The target is profilin, an actin-binding protein, here from Heteroconchia: MSWEAYVKGQLMTPGDMASAGIYGLDGGEWSREGPIKPLPTEITRLIAIIQGKETDFNSIRLGGMSFLYITHDPQEGCITLNRINAPSDEEKYVCCGYLSKGCFIFGAVVGNWRMGNCSKVSCRLRDYLKQVGY

The starting design is a 71-residue helical minibinder: NSLVERIKEAGIRFFSRVYRYLEERLGAGNPALQRFKQILNMLKRATEEQEIFDLISSLGIHGDYLARLAQ

The predicted pose of the binder on its target:
């Protein structure tokens, strides 16, 4: 199964996501769908926050969009963000990231009520990829 | 605008009650709860309409997470 098939078939559709992606630990994009287009250094910063290597949570940006850091859990390997200064309600993304052994899974939805499913779907794919060696 | 200020004040009152409820169950030293308090303090200082709504949204997201953790 291709990385594009994971993003489309296992994140975007089941998570009802507006945007999703899978990235290598170097921040390199393996596959992405939707308007949130993080730079590699932006991804490695999120990974560093999860790992406890970065303690400055201010001014998080992903692909020209600004986010408020909400929280992270180093044991679960996850981070939660909320977009600030969005130009419309349809672009008020709530985001999660899940860290695996060799990759980072990112998912984003519109609407706070979708965040539970967004997290569940992202965590499930991370756990599967970790189990098969990623 | 007086409507936005009333929304901000109502948000502060509501999320201050949420904070006290969570503090009792999770403890004041819980790092995720400390972050909730930091975001609440940002709301108290906020003056711009979009910032106020973004912070209220963020408190809602985090409050839901913490409430499940407290169960």
């Amino acid at each position: 199964m291709s990385w594009e098939a994971y993003v489309k078939g296992q994140l975007m559709t089941p998570g009802d996501m507006a945007s999703a992606g899978i990235y290598g630990l170097d921040g390199g994009e393996w596959s992405r769908e939707g308007p949130i287009k993080p730079l590699p250094t932006e991804i490695t910063r999120l990974i560093a926050i999860i790992q406890g290597k970065e303690t400055d949570f201010n001014s998080i940006r992903l692909g020209g969009m600004s986010f408020l850091y909400i929280t992270h859990d180093p044991q679960e390997g996850c981070i939660t963000l909320n977009r600030i200064n969005a130009p419309s309600d349809e672009e008020k993304y709530v985001c999660c990231g899940y860290l695996s052994k060799g990759c980072f899974i990112f998912g984003a939805v519109v609407g706070n009520w979708r965040m539970g499913n967004c997290s569940k779907v992202s965590c499930r794919l991370r756990d599967y990829l970790k189990q098969v060696g990623y | 605008n007086s409507l936005v200020e009333r929304i901000k004040e109502a948000g502060i009152r509501f999320f201050s009650r949420v904070y006290r409820y969570l503090e009792e169950r999770l403890g004041a030293g819980n790092p995720a709860l400390q972050r909730f308090k930091q975001i609440l303090n940002m709301l108290k200082r906020a003056t711009e309409e979009q910032e106020i709504f973004d912070l209220i949204s963020s408190l809602g997201i985090h409050g839901d997470y913490l409430a499940r953790l407290a169960q």

The site centers on the target's strands, which present Leu68, Tyr69, Ile70, Thr71, Thr80, Asn82, Arg83 and Val94. Beside them lie loop residues Asn58, Ile84, Asn85 and Ala86, and helical residues Asn112, Met115, Gly116 and Ser119. The binder meets this surface with its second and third helices.

Every structure and effect described here comes from computer prediction, with nothing measured. Each candidate adds mutations to the incumbent, the best design so far, and is compared with it.

On the binder's third helix, Ser57 hydrogen-bonds to the target's Asn82 and, through its backbone, to Asn112. In your opinion, does S57V push predicted affinity up or down?

Down, and steeply. No reliable bound arrangement emerges, and the starting design stays. Valine has no hydroxyl to offer Asn82, and its branching may crowd this close approach.

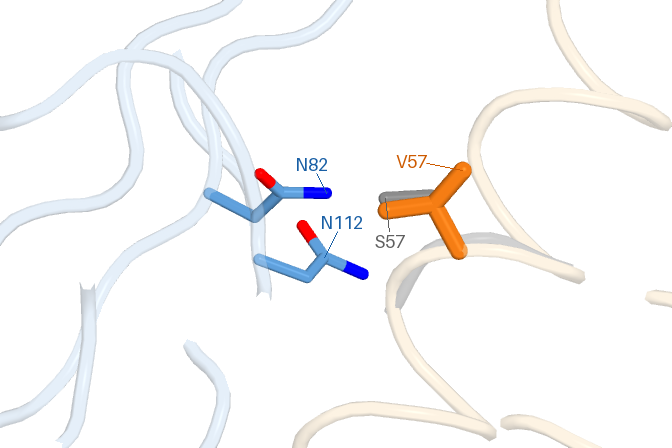
S57V laid onto the incumbent's pose near Asn82 and Asn112, with the old side chain gray, the new one orange and target residues blue. Here and below, any dashes link polar atoms that lie close in one sampled model; the text goes by what most predictions agree on, which may be fewer bonds.

Binder residues Leu3, Asn41 and Asp64, on the first, second and third helices respectively, make no lasting target contact. What happens to predicted binding with L3I, N41D and D64F together?

Binding probably improves, and this candidate becomes the incumbent. The new residues also stay clear of the target, while the binder's Met42 loses its contact with target Leu68. The contacts do not explain the gain, and no single mutation can be credited.

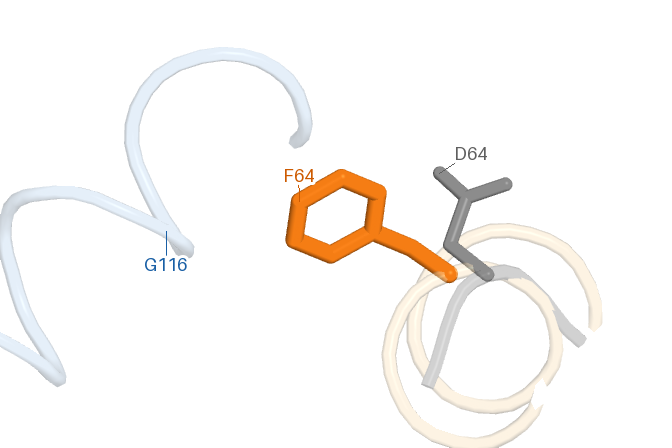
D64F, with the target's Gly116.

The binder's His62, on the third helix, rests against target Ile70 and Thr71. Would you rate H62F as positive, negative or null for predicted affinity?

Null, most likely, so it is not kept. Phenylalanine covers the same residues, which suggests that histidine's polar nitrogens are dispensable. Elsewhere, binder Ile39 gains contact with target Leu68, and Ser57 loses its backbone bond to Asn112.

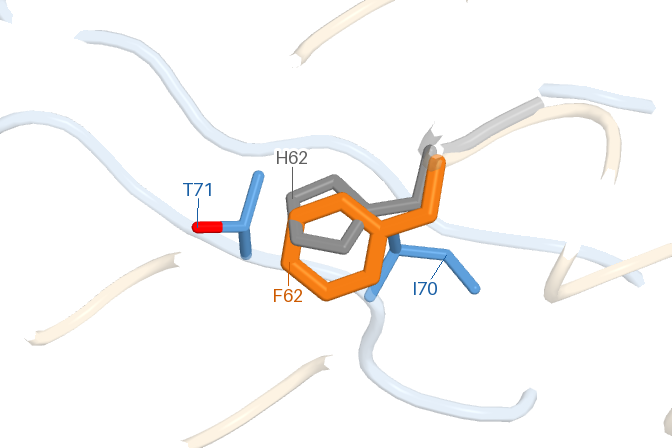
H62F, with the target's Ile70 and Thr71.

Binder Ala32, on the second helix, grazes target Thr71, while Tyr65, on the third, leans against it. What consequence do you predict for target engagement from A32E with Y65F?

Probably much weaker engagement, and the pair is dropped. Glu32 hydrogen-bonds to Thr71, Phe65 moves to target Thr80 and Met115, and binder Arg35 loses a bond to the backbone of Ile70. The rearrangement may cost more than the new contacts supply, though either mutation could be responsible.

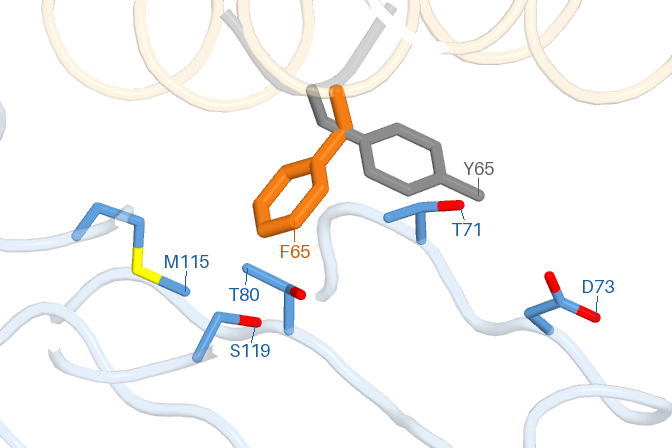
Y65F, with the target's Thr71, Asp73, Thr80, Met115 and Ser119.

Leu22, on the binder's first helix, has no regular contact with the target. Is the predicted effect of L22F on affinity positive, negative or null?

Positive, and L22F joins the incumbent. Phe22 does not reach the target either, but binder Tyr65 gains a hydrogen bond to target Asp73. The larger side chain may adjust how the helices fit together and so act indirectly.

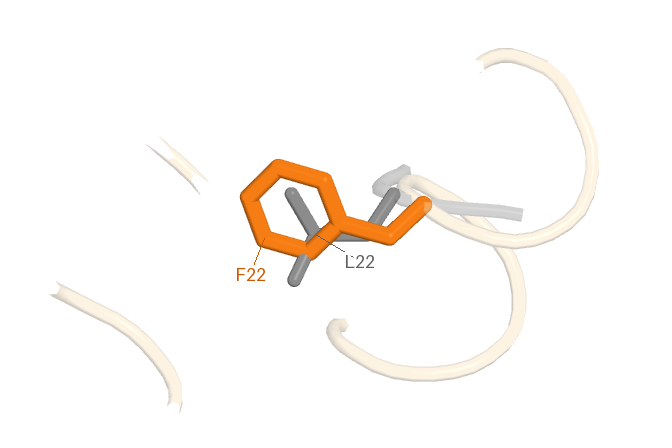
L22F, with no target residue near enough to be drawn.

The binder's Ile39, on the second helix, nestles against target Leu68 and Ile70. Do you expect I39W to push affinity up or down?

Down by a wide margin in the prediction, which no longer places the binder with confidence. Isoleucine stays. It suits these aliphatic neighbors, whereas tryptophan's double ring is probably too bulky for the space.

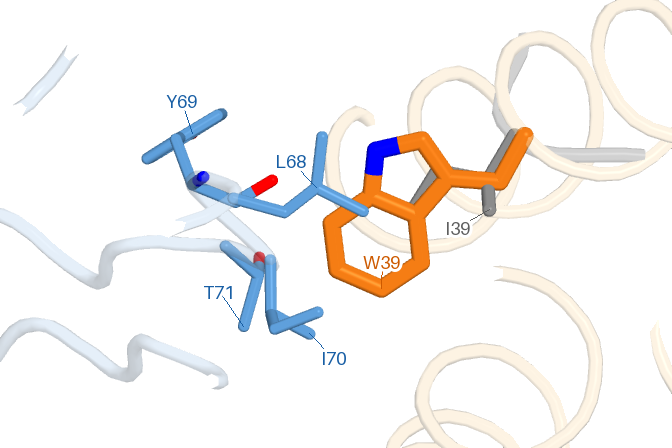
I39W laid onto the incumbent's pose, with the target's Leu68, Tyr69, Ile70 and Thr71.

Near the end of the third helix, binder Arg68 only brushes target Gly116 and Ser119. What happens to modelled binding when the binder carries R68K?

Binding probably deteriorates sharply, with no dependable complex, so arginine is retained. Lysine preserves the charge, and such faint contacts do not account for the loss. Arginine's reach or its broad guanidinium group may matter.

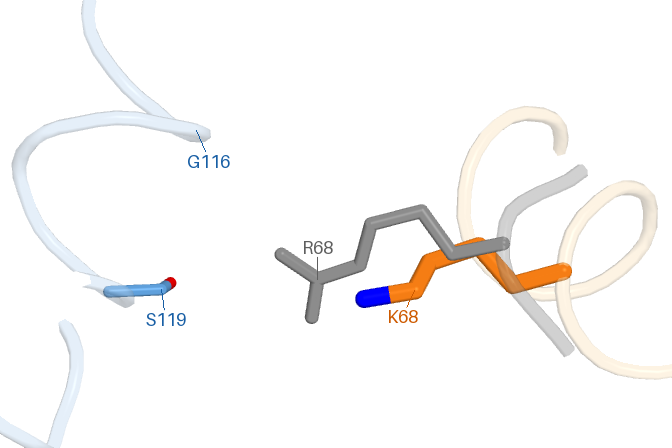
R68K, with the target's Gly116 and Ser119.

On the binder's third helix, Asp54 lies against target Ile84 and hydrogen-bonds to the Asn85 backbone. Ile61 sits among target Asn82, Val94 and Asn112, and Phe64 has no stable contact. How would you rate D54I, I61Y and F64D together: positive, negative or null?

Strongly negative for affinity, most likely. The binder's placement becomes uncertain and the set is discarded. Isoleucine cannot make aspartate's side-chain hydrogen bond, and tyrosine may overfill the space at 61, but the effects cannot be separated.

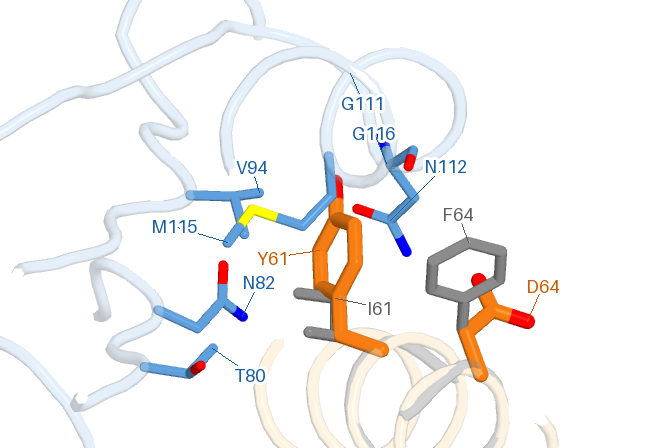
I61Y and F64D laid onto the incumbent's pose, with target residues including Asn82, Val94, Asn112 and Met115.

Binder Leu55, also on the third helix, just reaches target Leu68. Can you predict the consequence of L55M for engagement?

Probably no real change, and the incumbent stands. Flexible Met55 settles against Leu68, as does binder Met42, while Ile61 adds contact with target Ile70 and Met115. Extra hydrophobic contact need not bring a predicted gain.

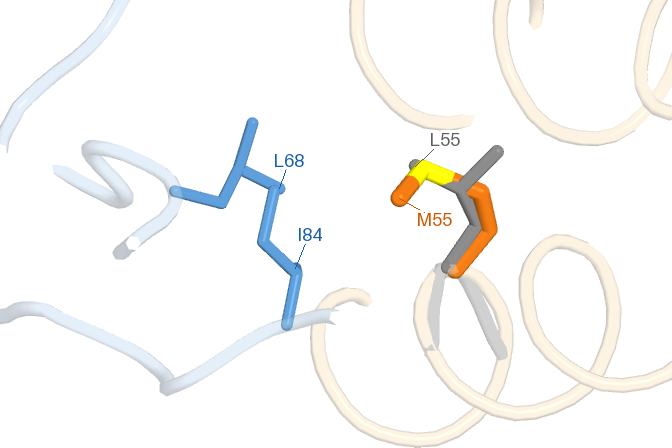
L55M, with the target's Leu68 and Ile84.

Gln50, early in the binder's third helix, lies against target Asn85 and hydrogen-bonds to the Ala86 backbone. Leu55 skims Leu68, and Ser57 bonds to Asn82. Is the combined effect of Q50M, L55I and S57E on predicted affinity positive, negative or null?

Heavily negative, without a credible bound structure, so none is kept. Methionine gives up glutamine's amide, and glutamate puts a long, charged side chain where a small one fits. Either could contribute, and the part played by L55I is unknown.

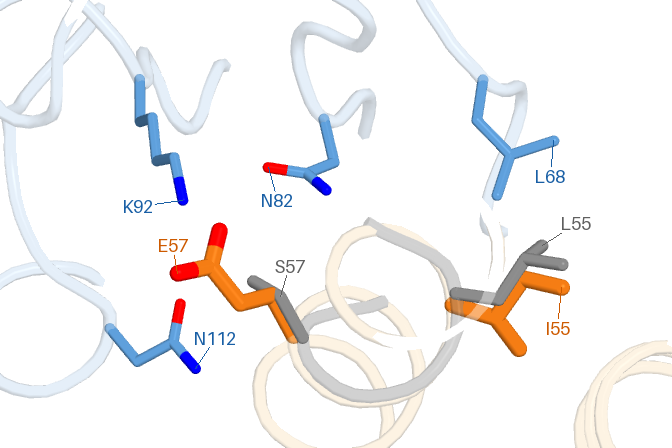
S57E and L55I, with the target's Leu68, Asn82, Lys92 and Asn112.

The binder's Ser58, on the third helix, also hydrogen-bonds to target Asn82. Tyr65 now touches Thr71 and bonds to Asp73. Would you say S58R with Y65F sends predicted affinity up or down?

Far down. The complex cannot be modelled confidently, and the pair is set aside. Arginine may be too long for serine's place against the strands, and phenylalanine lacks the hydroxyl that reaches Asp73.

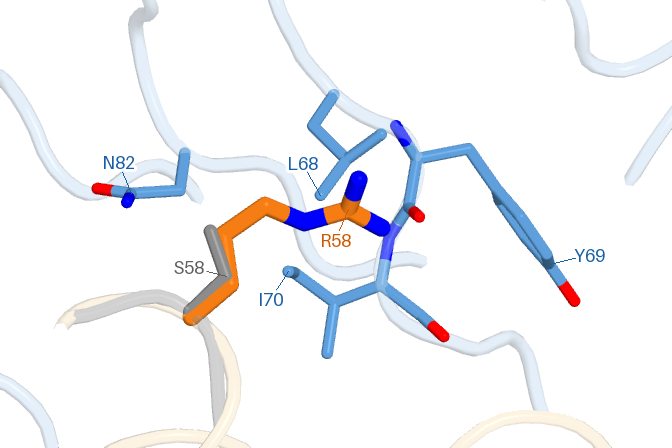
S58R laid onto the incumbent's pose, with the target's Leu68, Tyr69, Ile70 and Asn82.

From the second helix, binder Arg35 lies along target Tyr69 and hydrogen-bonds to the backbone of Tyr69 and Ile70. Ser58 bonds to Asn82. What becomes of predicted binding with R35L and S58A?

Binding probably deteriorates greatly, with no trustworthy pose, and the incumbent remains. Neither new side chain can hydrogen-bond, so lost polar anchoring is a plausible cause, although each position's share is unclear.

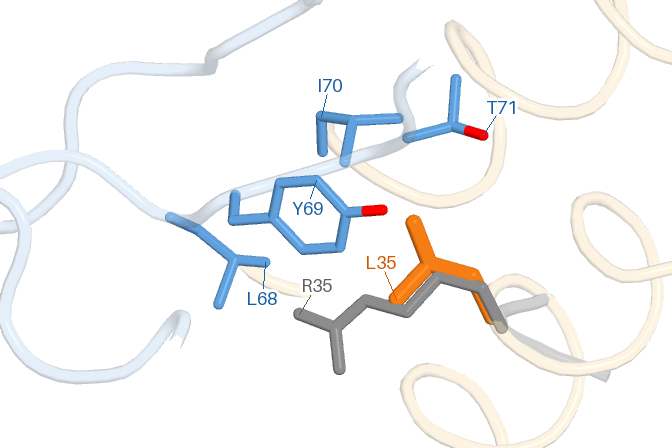
R35L laid onto the incumbent's pose, with the target's Leu68, Tyr69, Ile70 and Thr71.

Binder Gln50 touches target Asn85 and bonds to the backbone of Ala86. Does Q50L alone rate as positive, negative or null for predicted affinity?

Negative, most likely, by a clear but not drastic margin, so glutamine stays. Leu50 still lies against Asn85 but makes no bond to Ala86. This suggests that the amide supplies something bulk alone cannot.

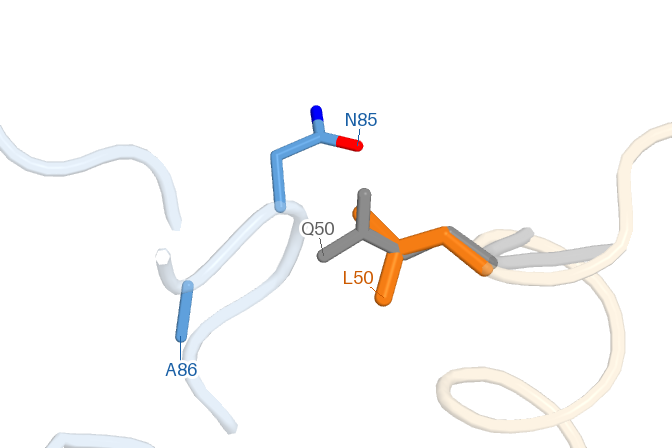
Q50L, with the target's Asn85 and Ala86.

In the incumbent, Arg35 holds the target backbone at Tyr69 and Ile70, Ser58 bonds to Asn82, and Arg68 lightly meets Gly116 and Ser119. What do you predict for engagement with R35A, S58R and R68E?

Probably far weaker engagement. No convincing complex forms, and the candidate is dropped. It removes a backbone anchor, enlarges a small interface residue and reverses a charge, any of which might be enough.

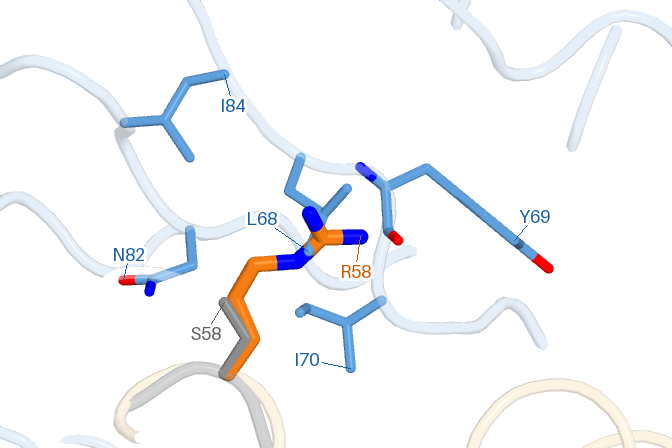
S58R laid onto the incumbent's pose, with the target's Leu68, Tyr69, Ile70, Asn82 and Ile84.

The binder's Gln50 meets target Asn85 and Ala86, and Ser58 meets Asn82. Is the expected effect of Q50S with S58V on affinity positive, negative or null?

Markedly negative in the prediction, with the pose left in doubt, so both are rejected. Serine is probably too short to reach Ala86, and valine has no hydroxyl for Asn82. Every candidate that replaces Ser58 fares badly, but each also carries other mutations.

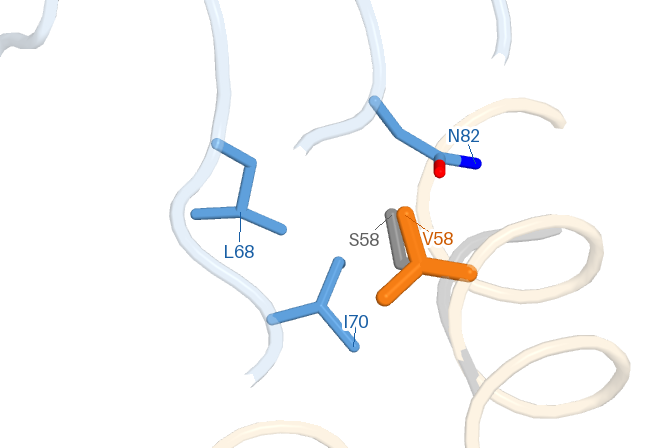
S58V, with the target's Leu68, Ile70 and Asn82.

On the third helix, binder His62 rests on target Ile70 and Thr71, while Gly63 makes no consistent contact. What is your view of H62A with G63A: does predicted affinity go up or down?

Up, and the candidate becomes the incumbent. Ala62 only grazes Ile70, and Ala63 stays off the target. Binder Arg35 gains hydrogen bonds to the side chain and backbone of target Asn58, and Met42 returns to Leu68, although Tyr65 loses its bond to Asp73. Alanine may steady the helix better than glycine, and trimming residue 62 may let the binder settle differently, but neither mutation is tested alone.

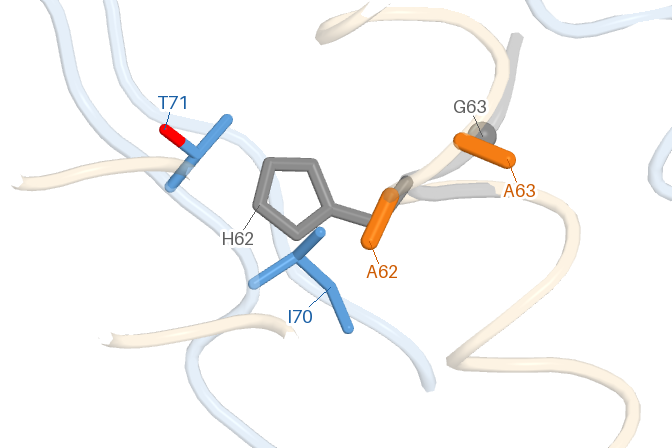
H62A and G63A, with the target's Ile70 and Thr71.

The best design overall carries L3I, L22F, N41D, H62A, G63A and D64F, and its confidently modelled complex is predicted to be far better than the start: NSIVERIKEAGIRFFSRVYRYFEERLGAGNPALQRFKQILDMLKRATEEQEIFDLISSLGIAAFYLARLAQ

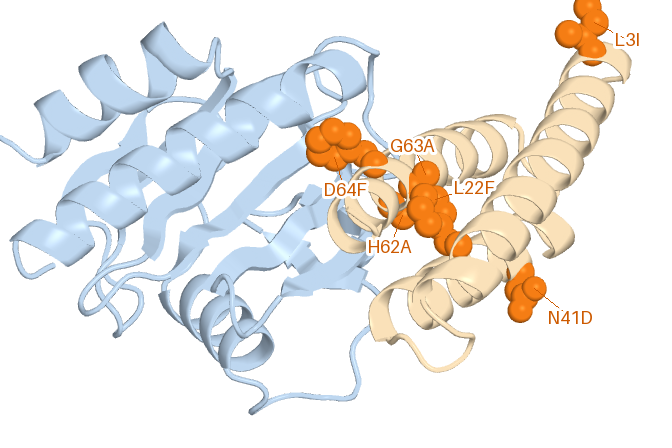
The whole final complex, with the target pale blue, the binder pale orange and side chains that differ from the start as orange spheres.

What does this target want from a binder? The predictions favor polar anchors around a compact hydrophobic patch. Binder Arg35 reaches target Asn58 and the Tyr69 backbone, while Gln50 and Asp54 bond to the loop backbone at Ala86 and Asn85. Small hydroxyl side chains at 57 and 58 suit Asn82, with Ser57 also engaging Asn112. The evidence is most direct for Gln50 and Ser57, since the other anchors change only in combinations.

Medium-sized hydrophobic residues supply the packing: Ile39 and Met42 at target Leu68, and Ile61 among Ile70, Asn82, Val94 and Asn112. Tyr65 covers Thr71 and Thr80, and position 62 needs no ring. The predictions argue against tryptophan at 39, lysine in place of Arg68, and trading polar anchors for hydrophobic side chains. They favor preserving those anchors and varying residues at the rim of the interface or away from it, such as Phe22.